Researcher: The target is endoribonuclease L-PSP from Leptospirillum.

Target sequence: MNSDHQGAGFPKPVGPYSIFREAEGWIFLSGQIGLDPSTGKIVEGGVEAETRRILSNMEGIFLQAGIGWENCLKMTIYLVDMQDFEKVNEVYGRTLREPFPARSTVGVSALPKGARIEMEAIARKPAP

Starting minibinder: QNHAGLPPEQRKLNAKLDPIIEELERQYAAVFMAKAIPGLGDKEWDTLVEESRSLQAKDQALWRLW

A model of the two together, with the target as the first chain:
Amino acid sequence: MNSDHQGAGFPKPVGPYSIFREAEGWIFLSGQIGLDPSTGKIVEGGVEAETRRILSNMEGIFLQAGIGWENCLKMTIYLVDMQDFEKVNEVYGRTLREPFPARSTVGVSALPKGARIEMEAIARKPAP
Amino acid sequence: QNHAGLPPEQRKLNAKLDPIIEELERQYAAVFMAKAIPGLGDKEWDTLVEESRSLQAKDQALWRLW
């Protein structure tokens, strides 16, 4: 990947963490919330808009890491309100394709910046 | 980019691939910006998702040759 589109493709870290780390072909993404990369604020439009934003930001991170959705092996979804599960699942299902990563969805009391949803992923580069 | 030290045939291939990869990455950035627009309908979202996945797959395949 190249750094020329860094800043346009996904939010940069705002604290002491990496957007992703790679070791031995494994790629670990930091948790993503629905931040507009240009403003650093949670997108408006509720959990549907936040989910779209997260998935798009993850695509940008995957591009920078030299992989795509097919390389994503595990997704963890954190929700503040589990009643949002069906809305999230609808956006997720129309955005990702088979093979889907293994997935966990868990409820939490709060997320950073008042986000309704956060996602994190583990991926692996294909063998050379 | 950093092609020095590669066999001559690989250097020639990489030099041909560099501008193609750069163009695909520019196209991806444009699609990413379009997906950032709030309030996209489902059909618009689906179309942009298809396009970004296609560009990402092409980019990844070219980088494997590089």

Modeller: All structures and outcomes here are computed predictions, with no binding measurements behind them.

Researcher: The first mutant is Q1R+F32Q, in the binder's opening loop and helix 1. The starting design has no reliable placement from which to read contacts. What happens?

Modeller: The pair is predicted to boost binding and becomes the incumbent. Binder Q32 hydrogen-bonds to the backbone of target S56, while R1 finds no lasting partner. Neither mutation can be credited separately.

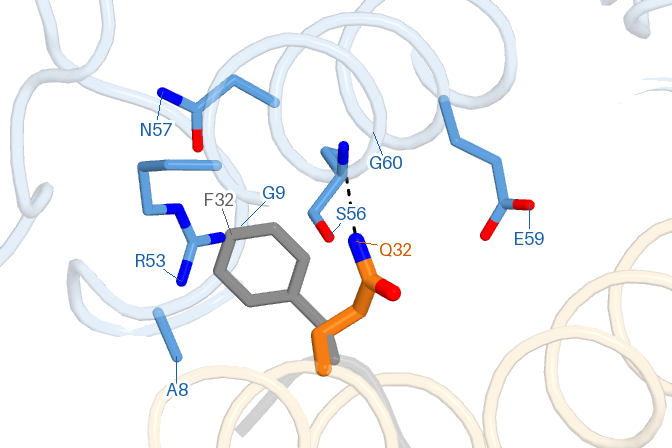
F32Q near target R53, S56 and N57, with the old side chain gray, the new one orange and target residues blue. Here and below, any dashes link polar atoms that lie close in one sampled model; the description keeps to bonds found in a majority of the models.

Researcher: In helix 2, binder Q60 touches target I67 and hydrogen-bonds to its backbone. What about Q60R?

Modeller: The predicted effect is positive, so it is kept. Arginine lies along the target's G66–G68 loop and forms a salt bridge with E70. Its reach and charge probably suit this patch.

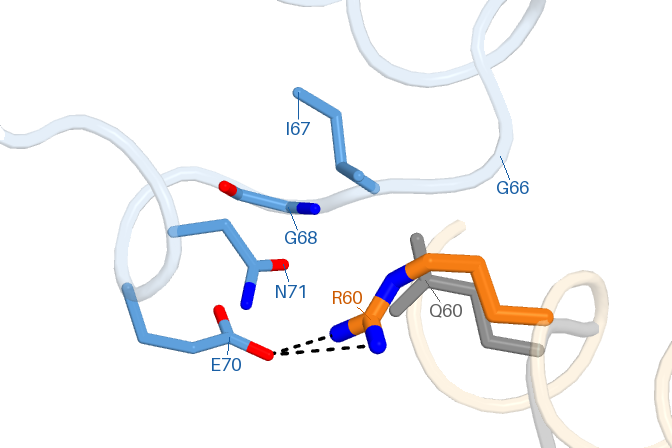
Q60R beside target G66, I67, G68 and E70.

Researcher: Binder loop residue L40 hydrogen-bonds through its backbone to target R52. How does L40Y fare?

Modeller: It underperforms badly in silico and is dropped. No dependable binding arrangement remains. A backbone bond doesn't explain this, though the loop may struggle to accommodate a ring.

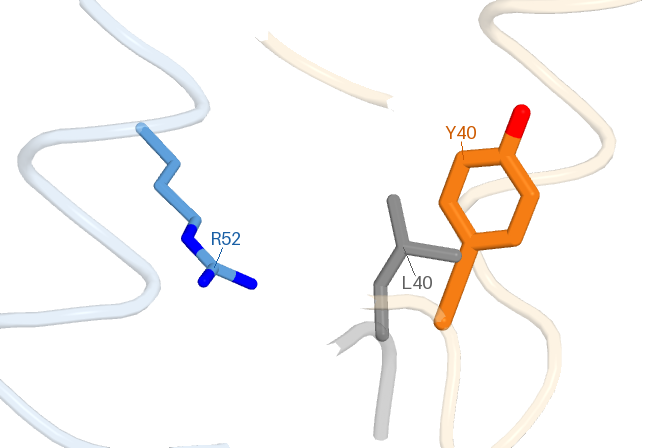
L40Y overlaid on the incumbent's pose, near target R52.

Researcher: And Q32F+W66Q? Binder Q32 bonds to target S56's backbone, and the terminal W66 grazes target M1.

Modeller: This is predicted to destabilize the complex greatly, so the incumbent stays. The binder's placement becomes uncertain, and the two effects cannot be separated.

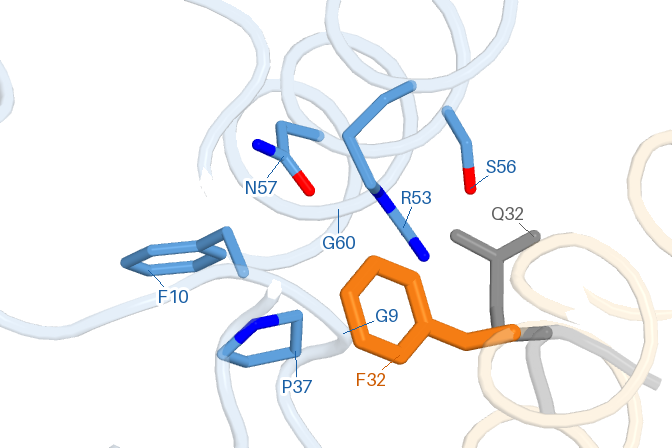
Q32F near target F10, P37, R53 and S56.

Researcher: Q32F+Q56S pairs that reversal with a helix 2 mutation. Binder Q56 hydrogen-bonds to target E59's backbone and rests against L63. The result?

Modeller: The predicted effect is strongly negative, and the pair is discarded. Again no clear pose emerges. Both losing pairs contain Q32F, which is suggestive without isolating it.

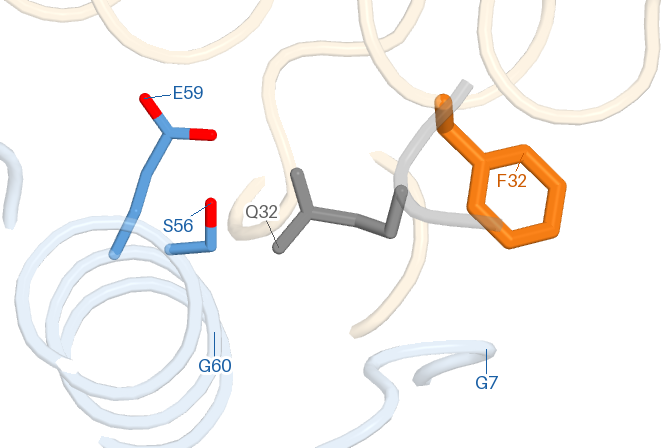
Q32F overlaid on the incumbent's pose, near target S56, E59 and G60.

Researcher: Binder D59, in helix 2, sits against target L63. What does D59I do?

Modeller: It is predicted to stabilize the complex and joins the incumbent. Isoleucine touches the same leucine, probably a better match than a charged carboxylate. Binder R60 also reaches L63 and Q32 gains a backbone hydrogen bond with target R53, while some contacts with target H5 and Q6 disappear.

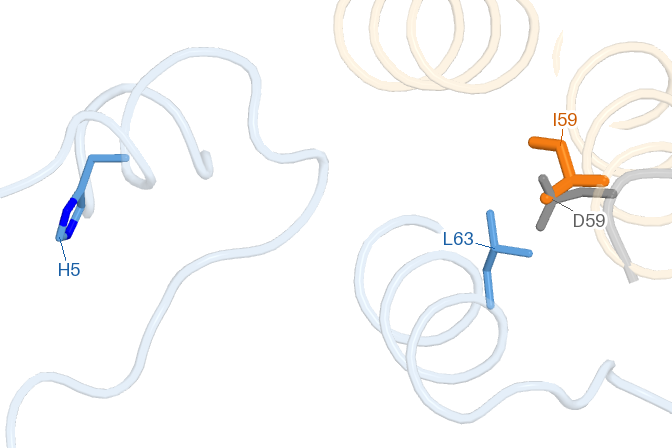
D59I with target H5 and L63.

Researcher: Consider Q32F+D46I. Binder Q32 bonds to target R53 and S56, and D46, in helix 2, forms a salt bridge with target R94.

Modeller: The pair is predicted to diminish binding and is set aside. F32 meets target F10, P37 and N57, while I46 touches target R94 and binder W45 loses contact with it. Losing polar bonds may contribute, but neither mutation is isolated.

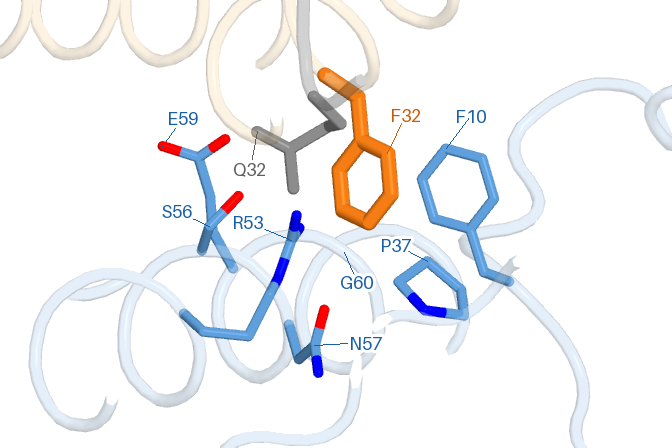
Q32F facing target F10, P37 and N57.

Researcher: Binder A29, in helix 1, just brushes target G7. Does A29L matter?

Modeller: Predicted binding is essentially unchanged, so alanine stays. Leucine reaches target A8, but extra contact with this loop apparently adds little.

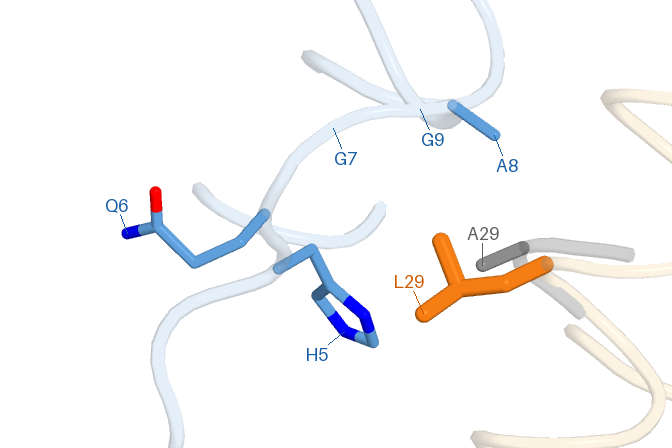
A29L alongside target G7, A8 and G9.

Researcher: What if D46Y alone replaces the binder aspartate paired with target R94?

Modeller: The predicted effect is neutral, and D46 remains. Tyrosine leans on R94, and binder D42 no longer sits near the like-charged target E90. These changes may offset the lost salt bridge.

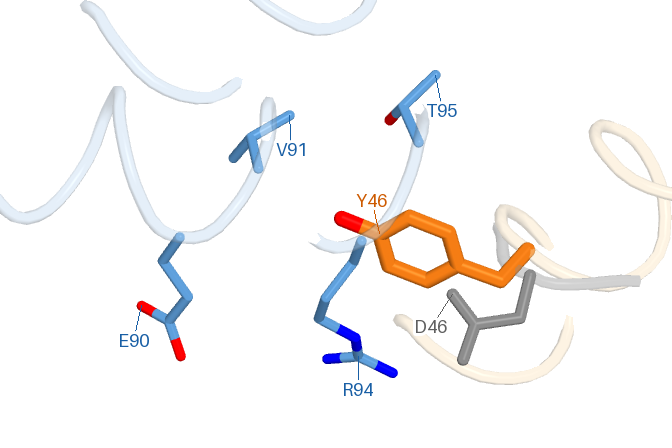
D46Y near target E90, R94 and T95.

Researcher: Binder K35, in helix 1, makes a salt bridge with target E59. How about K35Q?

Modeller: It roughly ties the incumbent in silico and isn't adopted. Glutamine hydrogen-bonds to target S56, so one polar contact seems to substitute for another.

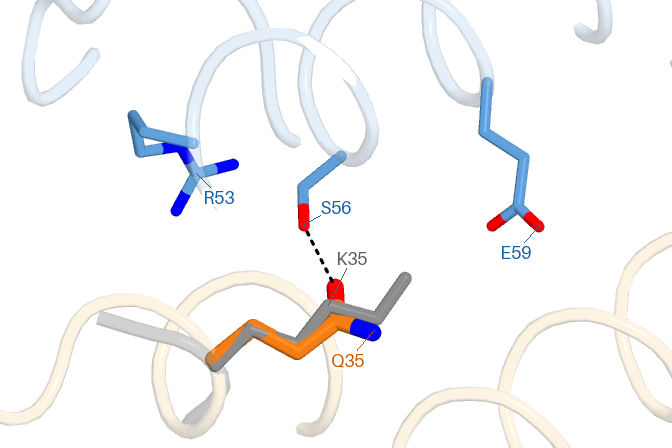
K35Q with target R53, S56 and E59.

Researcher: Binder R60 now touches target L63 and I67, pairs with E70 and hydrogen-bonds to N71. What follows from R60A?

Modeller: It is predicted to diminish binding sharply, so arginine stays. Alanine holds no consistent contact, and farther away binder D42 loses its salt bridge and W45 its packing with target R94. The long, charged side chain appears to help seat the whole helix.

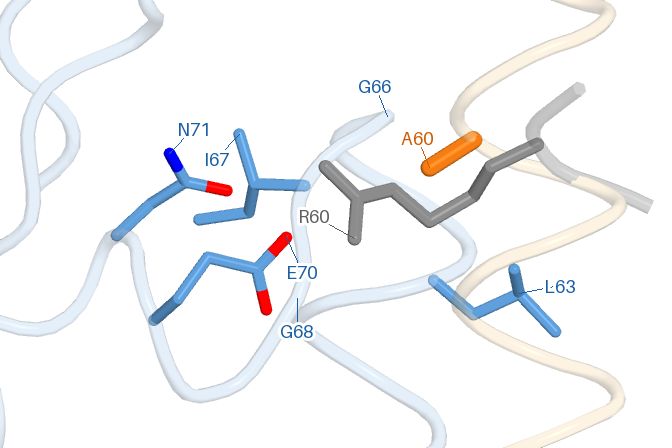
R60A opposite target L63, I67, E70 and N71.

Researcher: Binder W66 has no persistent target contact in the incumbent. What about W66Q by itself?

Modeller: It outperforms the incumbent in silico and is carried forward. Glutamine has no regular partner either, although binder W63 gains contact with target L63. Any benefit is probably indirect, and the contacts don't settle why.

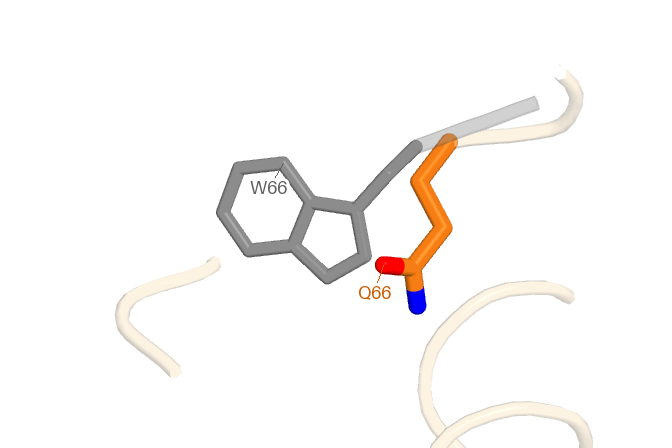
W66Q, with no target residue close enough to draw.

Researcher: And Q32F alone, replacing the binder glutamine bonded to target R53 and S56?

Modeller: Predicted stability is about the same, and Q32 is retained. Phenylalanine nestles against target A8, G9, P37, R53 and S56, perhaps trading hydrogen bonds for packing. This mutant differs from the poorly performing Q32F+W66Q mutant only by D59I, suggesting that tolerance for F32 depends on the rest of the interface.

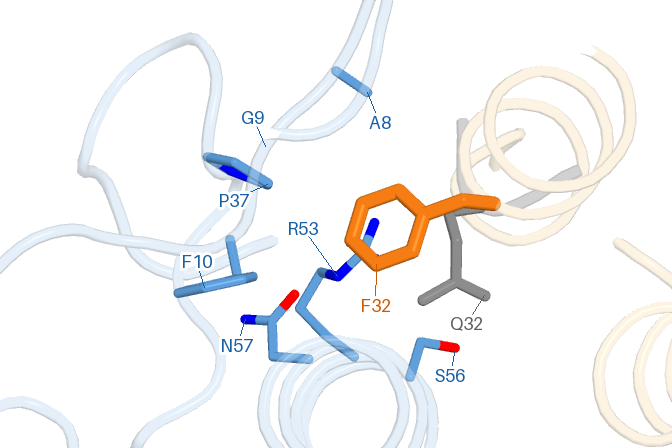
Q32F among target A8, G9, P37, R53 and S56.

Researcher: The binder's own R53, in helix 2, contacts target W69 and R97, bringing two positive charges together. What does R53H give?

Modeller: No appreciable predicted change, so the incumbent stands. Histidine keeps both contacts and hydrogen-bonds to target E59, W69 and the backbone of T95. The contacts don't explain why these bonds and less charge crowding bring no gain.

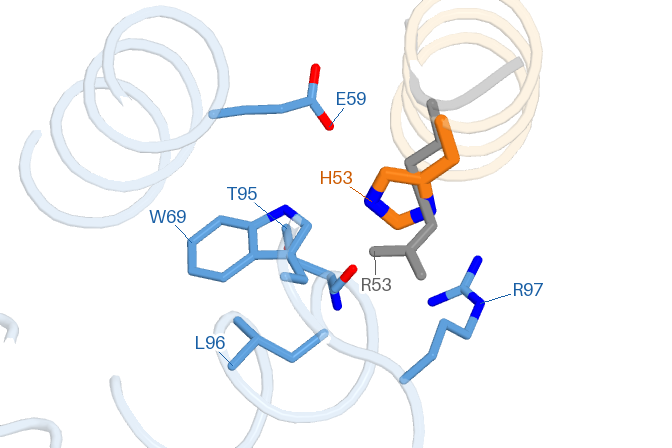
Binder R53H with target E59, W69, T95 and R97.

Researcher: Returning to binder K35 and its salt bridge with target E59, how does K35R compare?

Modeller: It performs comparably in silico, and lysine stays. Arginine keeps the bridge and hydrogen-bonds to target S56, but binder Y28 loses contacts with target E59 and G60, possibly cancelling the benefit.

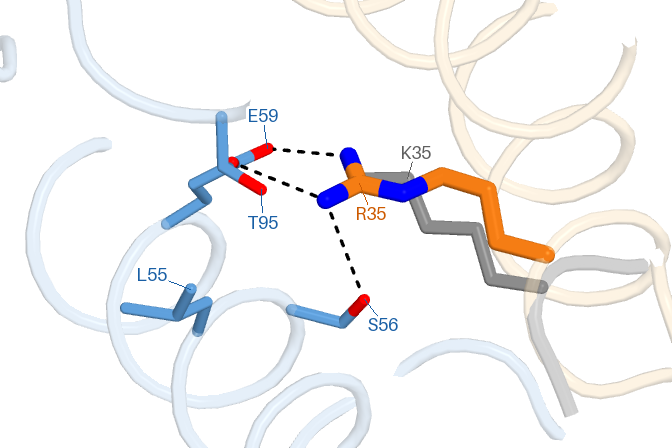
K35R beside target S56 and E59.

Researcher: Binder Q56 still bonds to target E59's backbone and touches L63. What does Q56S do alone?

Modeller: It is predicted to boost binding and enters the incumbent. Serine only skims target L63 and I67, but binder R60 gains contact with target G66 and a hydrogen bond to I67's backbone, giving up its bond to N71. A smaller neighbour may let the arginine settle against that loop.

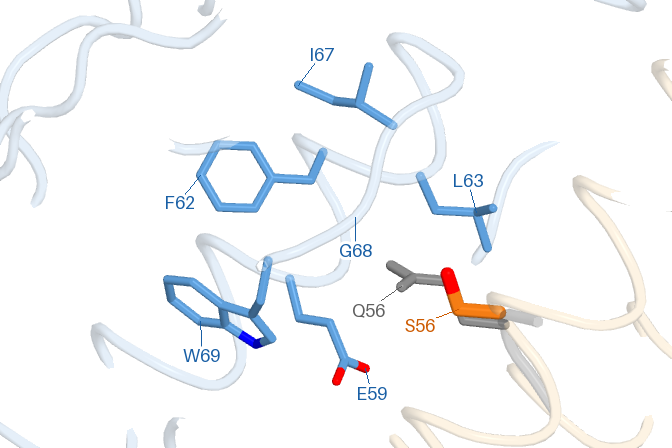
Binder Q56S near target E59, L63 and I67.

Researcher: Binder D42, in helix 2, forms salt bridges with target R52 and R94 but lies near the acidic E48 and E90. What about D42E?

Modeller: The predicted effect is negligible, so aspartate remains. Glutamate keeps the R94 bridge, loses the R52 bridge and avoids both acids, plausibly an even trade.

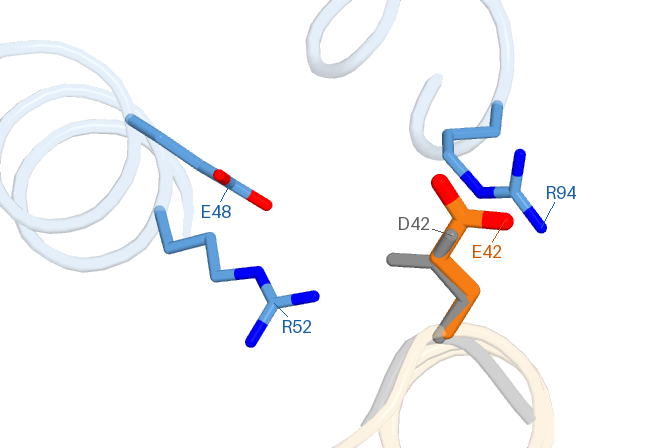
D42E with target E48, R52 and R94.

Researcher: Which design is best overall?

Modeller: The one carrying Q1R+F32Q+Q56S+D59I+Q60R+W66Q. It far outperforms the start in silico, with a confidently predicted interface.

Final sequence: RNHAGLPPEQRKLNAKLDPIIEELERQYAAVQMAKAIPGLGDKEWDTLVEESRSLSAKIRALWRLQ

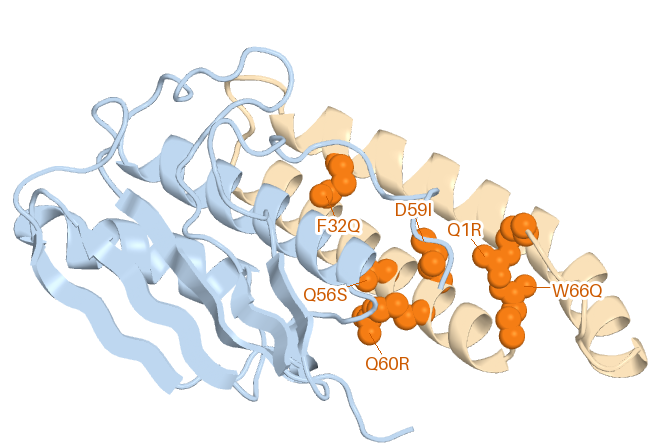
The final complex, with the target pale blue, the binder pale orange and side chains that differ from the start as orange spheres.

Researcher: What does this target want from a binder?

Modeller: The predictions most clearly favor a good fit between binder helix 2 and the target patch from L63 to E70. That means arginine at binder position 60 to line the loop and pair with E70, a hydrophobic side chain at 59 against L63, and a small one at 56. Binder W63 adds packing there.

Along the same helix, binder D42, D46 and E50 pair with the target's basic R52, R94 and R97, while binder W45 lies against the first two. In helix 1, binder Y28 and K35 engage target E59, and Q32 bonds to target S56. Of these, Y28, W45 and E50 are supported only by modelled contacts, as is W63.

The predictions tolerate the single mutations at binder positions 29, 35, 42, 46 and 53 without rewarding them. They prefer glutamine to tryptophan at 66 and suggest glutamine is the safer choice at 32, where phenylalanine holds up only in an already improved background. They argue against tyrosine at loop position 40 and against trimming R60 to alanine.